Designing a minibinder against a DUF892 family protein

An arginine stands directly beside a glutamate on a helix of our target, a DUF892 family protein from a Bacteroidota bacterium. The pair typifies the site, a helical surface crowded with charges of both signs.

Target sequence: MPKMNSLKDLFEDQLRVLFYSEKELKKVLSDVISQSSSDELKDALEEHLDETNSQIERLEEVFEKLDINAEVKKSTAMDGIVDEIEEIINEDAKPGVKDAAIISEIQKALHFKIACYGTLKTYARLLEYDDVVSLMRETVTEEKNSDKRFTEISEGVNQEAV

Starting binder, 83 residues: MKLTRQSFYPLFKKARKNPAVRKALRKALVIFTQMAEGDPDGEFGGGDYTNADLRRRIMDAAAKMLSPEDFAIFARDILPYFQ

In silico complex, binder last:
């Protein structure tokens, strides 16, 4: 493991952690969609899967622009969120309650990504990687919009689950 | 006319069978959000935009992203909502 002696080293380390995290989240999203019941929730989850694919491609663009190897680094935090997602989708629960639980877990994943991408954007700005700042800002915008959409869906879903 | 983030969701359903058009629509939503709500990094003023400027930026981005055939679909089915 390389020494982390600079902000650049920290940026690259956390970039690889985020690359891992996106790939792991992508792996479970199809199952999450199939286990959801609300059509509006399914639509939002399907669009989020498409966003996740674009965001992975965007991270690959960052590795290429910076001329560094596109490698992953395990995220214990995302692994924990994915484990919780897998647990919820396999739970025997009333459909509305399961939908509410799915939204809760997905929003945890979104906020993990908002924090990570926001941090990388800040580092990229200080490192004067202007193209990377723009790419990170695009993903942060997407995640914040998705989070707001899931919150809106949850208001109806949660009410019905009462 | 007051566009909102929620105005975009029916358009995603309309583009359901065309992944390329959906991807361009996703970019359009990012552009809208940054122009309407402001960019925390100060590149956009937030809320001070014209529909003409928004439509132009969305059209320019879609033209870069889409084949001529898919752009024609986007222009027919999506762009009129940004008048």

All structures and outcomes below were predicted by computation, and none was checked by experiment. Each trial made one or more swaps in the current lead, the best design up to that point, and was compared with it.

The first trial made D39E in a binder loop, where Asp39 lay against the target's Arg137 and formed a salt bridge with it. Predicted affinity held, and the swap was not kept. Glu39 made the same contacts, suggesting that the loop could absorb a longer side chain of the same charge.

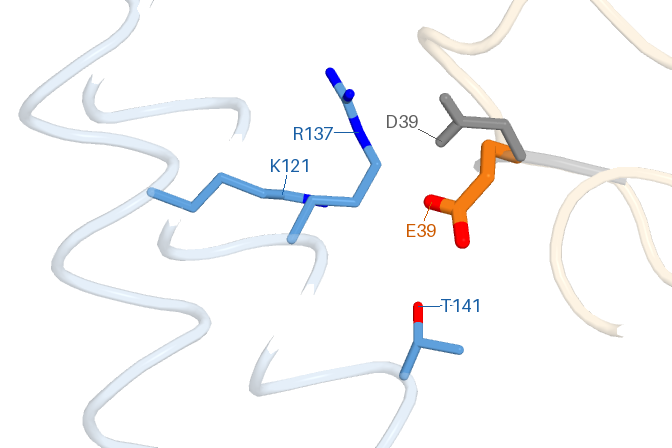
D39E near the target's Lys121, Arg137 and Thr141, with the old side chain gray, the new one orange and target residues blue. In every panel, a dashed line is a polar contact in that particular model; the description keeps to bonds found in a majority of the models.

Trial 2 made V30S in the binder's second helix, where Val30 nestled against the target's Glu138, Thr141 and Glu142. Versus the current lead, the variant was predicted to be the weaker binder. Ser30 only grazed the target. Even charged side chains have nonpolar stems, and valine probably covered these better than a small, polar serine could.

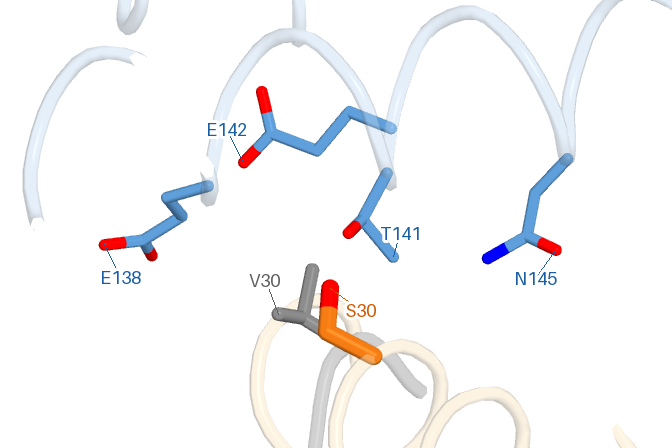
V30S beside the target's Glu138, Thr141, Glu142 and Asn145.

Trial 3 combined Q6R, Q34I and N51D. Gln6, in the first helix, had hydrogen-bonded to the target's Glu152, and Gln34, in the second, to its Thr141; Asn51, in the third, had no steady target contact. The set was a predicted gain for binding and became the current lead. Arg6 formed a salt bridge with Glu152, Ile34 rested on the target's Arg137, and Asp51 stayed clear, while the binder's Asp39 let go of Arg137. The new charge pair and nonpolar contact may both have helped, but no swap was tested alone.

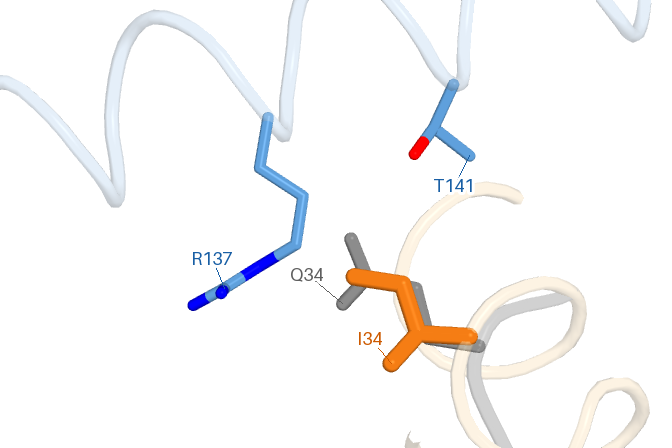
Q34I with the target's Arg137 and Thr141.

Trial 4 made Y9E, T33N and E43W. The binder's Tyr9 had leaned on the target's Arg149, Thr33 had touched Thr141 and hydrogen-bonded to Asn145, and the loop's Glu43 had paired with Arg137. Predicted affinity worsened sharply. No reliable bound arrangement emerged, so there were no new contacts to read. Disturbing the first helix, second helix and loop together may have removed too much support.

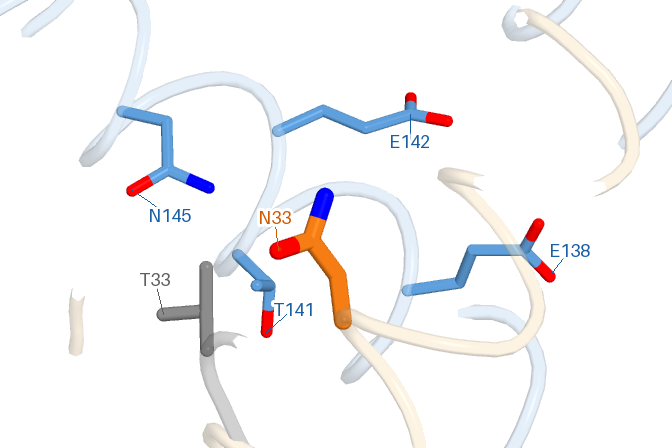
T33N, with the variant laid onto the earlier design's pose, near the target's Glu138, Thr141, Glu142 and Asn145.

Trial 5 made Y9N and T33D, replacing the same partners of the target's Arg149, Thr141 and Asn145. As a result, predicted affinity fell steeply. Again the model could not place the binder with confidence. Since the binder's Glu43 was intact, changing positions 9 and 33 was enough, perhaps because both new side chains offered little nonpolar surface and suit helices poorly.

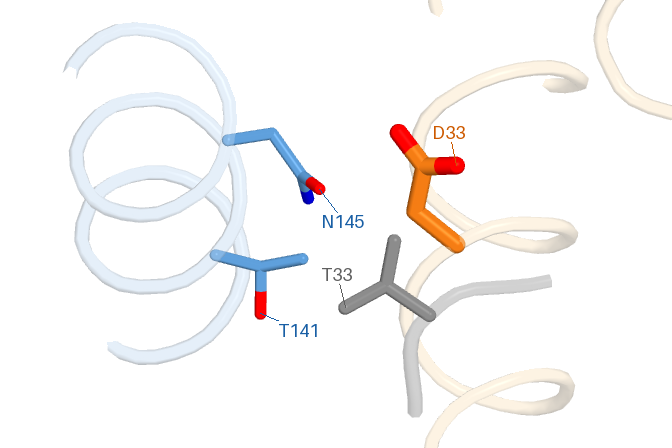
T33D with the target's Thr141 and Asn145.

Trial 6 made E37K in the second helix, where Glu37 only brushed the target's Lys148 in the current lead. The variant was expected to bind more weakly. Lys37 put a positive charge near Lys148, so repulsion was the likely cause. Charges can act on each other with little direct contact.

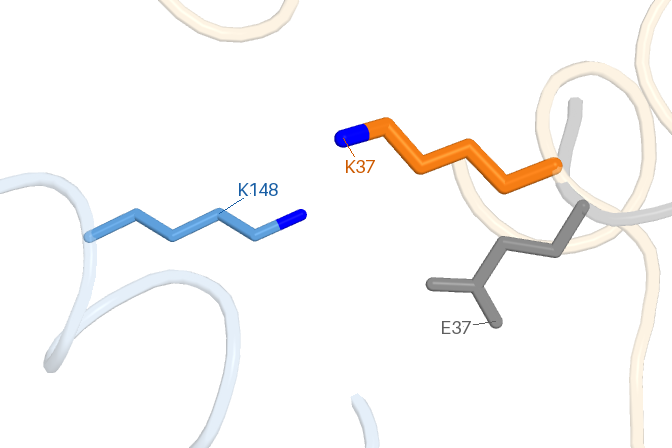
E37K next to the target's Lys148.

Trial 7 brought together F12N, K27S and L29S. The binder's Phe12 had lain on the target's Glu47, Lys27 had formed a salt bridge with Glu138, and Leu29 had touched Asn145. The model saw a large loss for binding. It found no dependable pose, plausibly because small polar residues gave up both packing and a charge pair, though their shares could not be separated.

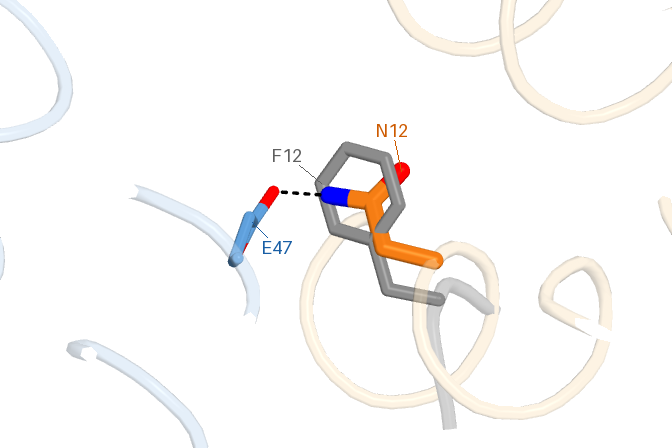
F12N with the target's Glu47.

Trial 8 made G45P in the loop and A52D in the third helix, where neither old residue had steadily touched the target. Predicted affinity improved, and this became the current lead. The new residues made no steady contact either, but the loop's contacts shifted: Asp39 paired with the target's Lys121 and Arg137, Pro40 settled on Arg137, and Asp41 lost its hold on Arg125 and Arg137. Proline restricts the backbone and may have steadied a useful loop shape, although A52D could also have contributed.

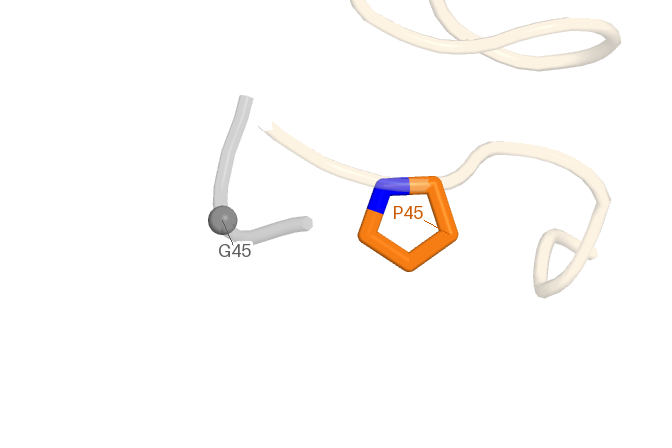
G45P, with the old binder laid onto the new pose and no target residue close enough to draw.

Trial 9 made D77E in the fourth helix, where Asp77 had no lasting target contact. With this swap, computed affinity increased, and the variant became the current lead. Glu77 also stayed off the target, and the contacts did not explain the gain. Glutamate generally suits helices better than aspartate, so an effect on the binder's fold is possible.

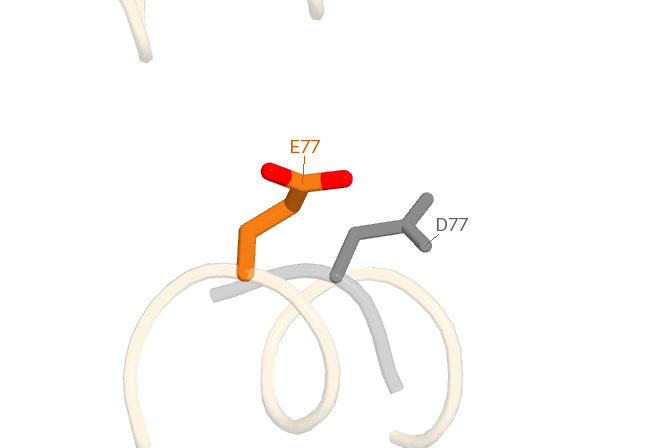
D77E, with no target residue near enough to be shown.

Trial 10 paired D39E with E43K. In the binder's loop, Asp39 had salt bridges to the target's Lys121 and Arg137, and Glu43 to both of these and Arg125. Against the current lead, this was predicted to be a much weaker binder. Glu39 kept its bridges, whereas Lys43 lost those of its predecessor and brought a like charge near Arg125. D39E alone had been neutral in an earlier design, making the charge reversal the likelier cause.

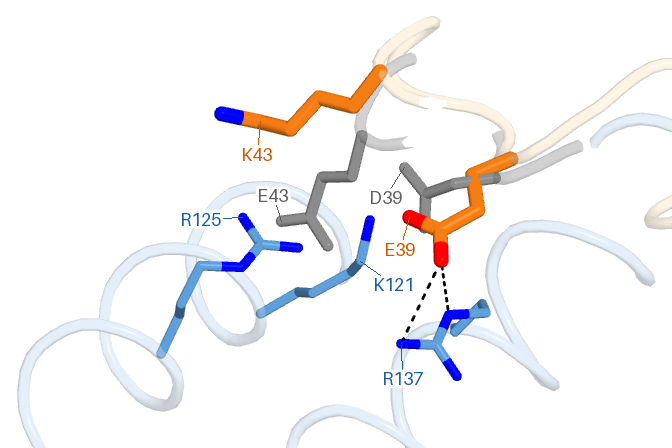
D39E and E43K with the target's Lys121, Arg125 and Arg137.

Trial 11 made F12M, R26I and I34L. The binder's Phe12 had rested on the target's Glu47 and Ile34 on Arg137, while Arg26, in the second helix, had lain across Asp50 and Glu51, with a salt bridge to Asp50 and a hydrogen bond to Ser54. Together the swaps were a heavy predicted loss for binding. Met12 and Leu34 kept the same partners, but Ile26 merely touched the target's Glu51 and Glu142. Losing arginine's polar bonds in this acidic patch was a plausible cause, though the binder's Pro40 also lost contacts.

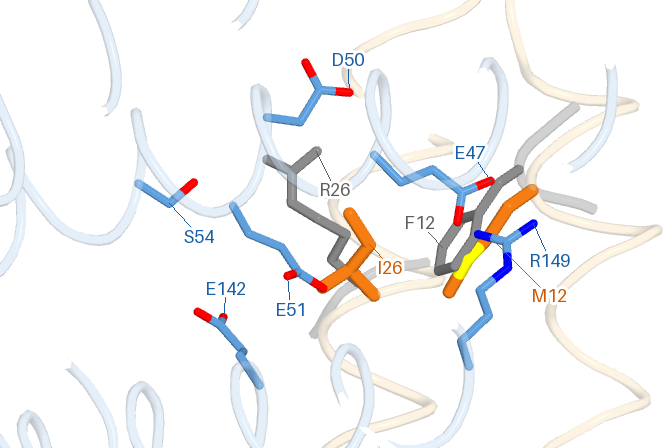
R26I and F12M with the target's Glu47, Asp50, Glu51, Ser54, Glu142 and Arg149.

Trial 12 made R6M, R26H and D41E. The binder's Arg6, Arg26 and Asp41 had formed salt bridges with the target's Glu152, Asp50 and Lys121, respectively. Modelled affinity worsened. Met6 hardly reached Glu152, Glu41 touched Lys121 without a bridge, and His26 hydrogen-bonded to Asp50 and Glu51. Those hydrogen bonds apparently could not make up for the lost charge pairs.

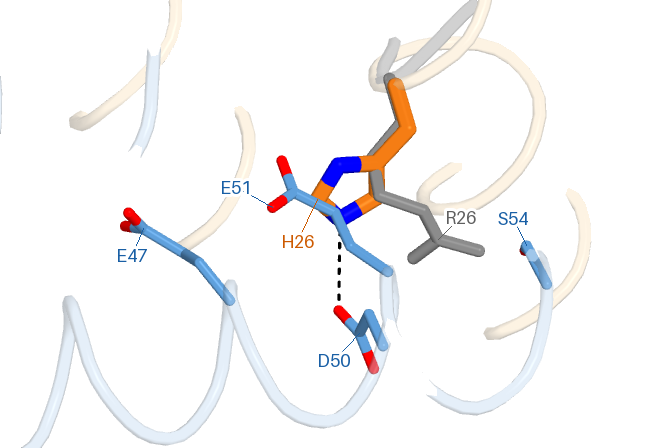
R26H among the target's Glu47, Asp50, Glu51 and Ser54.

Trial 13 made P40A in the loop. Pro40 had sat against the target's Arg137, Val140 and Lys144, with a backbone hydrogen bond to Lys144. As a result of the swap, predicted affinity dropped greatly. Ala40 retained only a side-on touch with Lys144, and the binder's Glu43 lost its bridge to the target's Lys121. The proline ring probably both filled this spot and held the loop's acids in position.

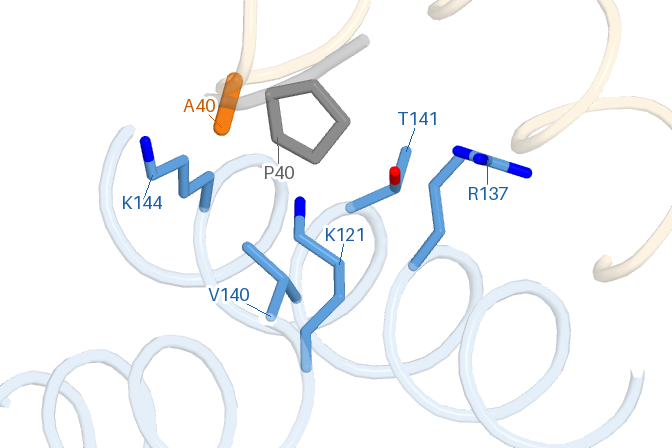
P40A with the target's Lys121, Arg137, Val140, Thr141 and Lys144.

Trial 14 made Y9D and F12E, replacing the first-helix rings that lay on the target's Arg149 and Glu47. The variant was computed to bind far more weakly than the current lead. Asp9 ended up near the target's Glu152, and Glu12 near Glu47. Both swaps seem to have traded packing for repulsion: an acid did not pair with Arg149 simply by being placed near it.

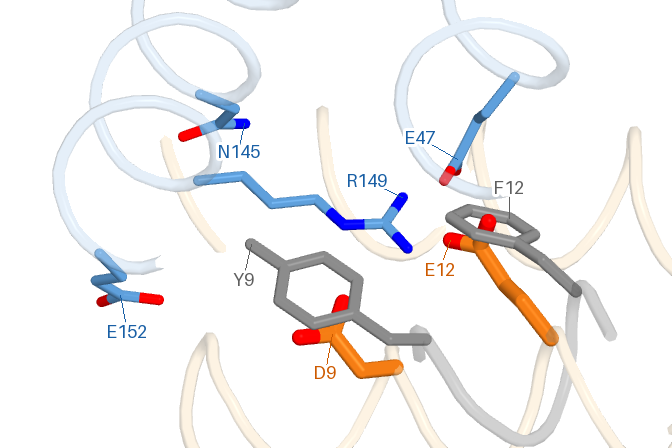
Y9D and F12E with the target's Glu47, Asn145, Arg149 and Glu152.

Trial 15 made R5N and R6E. Both binder arginines had formed salt bridges with the target's Glu152, and Arg5 had also stretched along Asn145 and Lys148. In the model, this was a major loss for binding. Asn5 scarcely met the target, and Glu6 faced Glu152 with a like charge, so attraction had probably given way to repulsion.

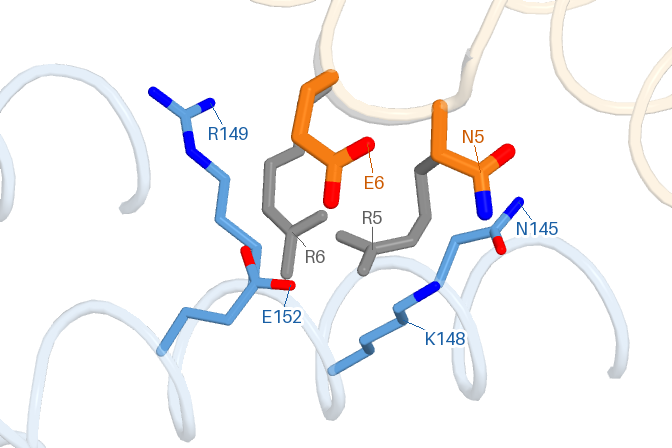
R5N and R6E with the target's Asn145, Lys148, Arg149 and Glu152.

Trial 16 made Y9L, changing only the tyrosine that lay on the target's Arg149. Predicted affinity declined. Leu9 still touched Arg149, so contact alone was not enough. An aromatic ring can interact favorably with arginine's flat, charged end, which leucine presumably could not match.

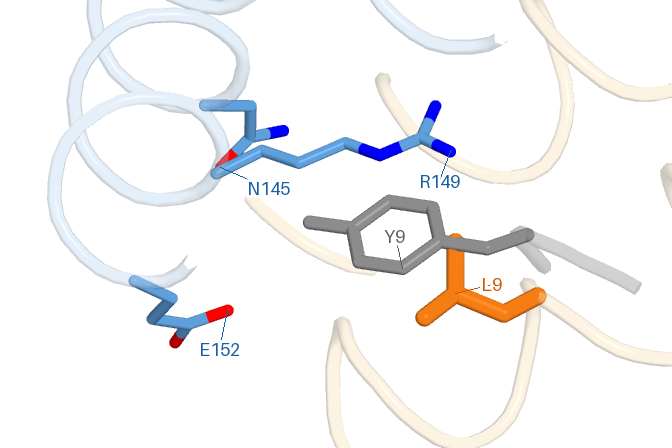
Y9L with the target's Asn145, Arg149 and Glu152.

The best design overall came from trial 9 and carried Q6R, Q34I, G45P, N51D, A52D and D77E. It was predicted to bind far better than the starting design, with a confidently modelled interface.

Final binder: MKLTRRSFYPLFKKARKNPAVRKALRKALVIFTIMAEGDPDGEFPGGDYTDDDLRRRIMDAAAKMLSPEDFAIFAREILPYFQ

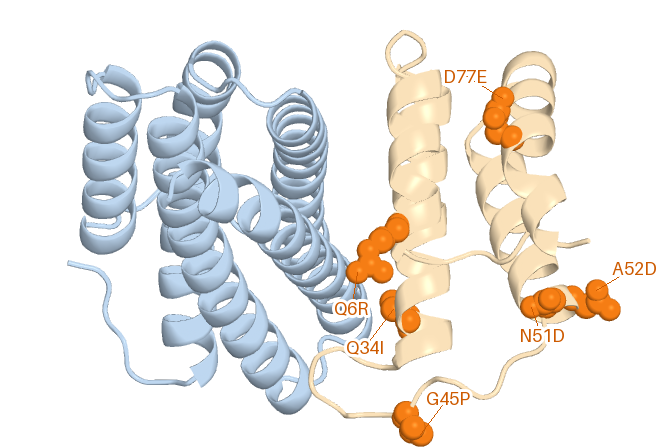
The final complex, with the target pale blue, the binder pale orange and side chains that differ from the start as orange spheres.

For this target, the predictions favor a binder whose charges are matched patch by patch. They favor arginines at binder positions 5 and 6 facing the target's Glu152, another at 26 facing Asp50, and acids at 37, 39, 41 and 43 facing the target's Lys148, Lys121, Arg125 and Arg137. Aspartate and glutamate appeared interchangeable at 39 in the starting design.

Between these charges, the predictions favor close packing. The clearest evidence, from single swaps, supported the binder's Tyr9 on the target's Arg149, Val30 against Thr141 and its neighboring glutamates, and Pro40 against Arg137, Val140 and Lys144. Support for the binder's Phe12, Lys27, Thr33 and Ile34, like that for the arginines, came only from combined swaps. Positions off the interface also deserve attention, as Glu77 and the pairing of Pro45 with Asp52 showed. The predictions disfavor placing like charges together, replacing packed side chains with small polar ones, and giving up the proline at 40.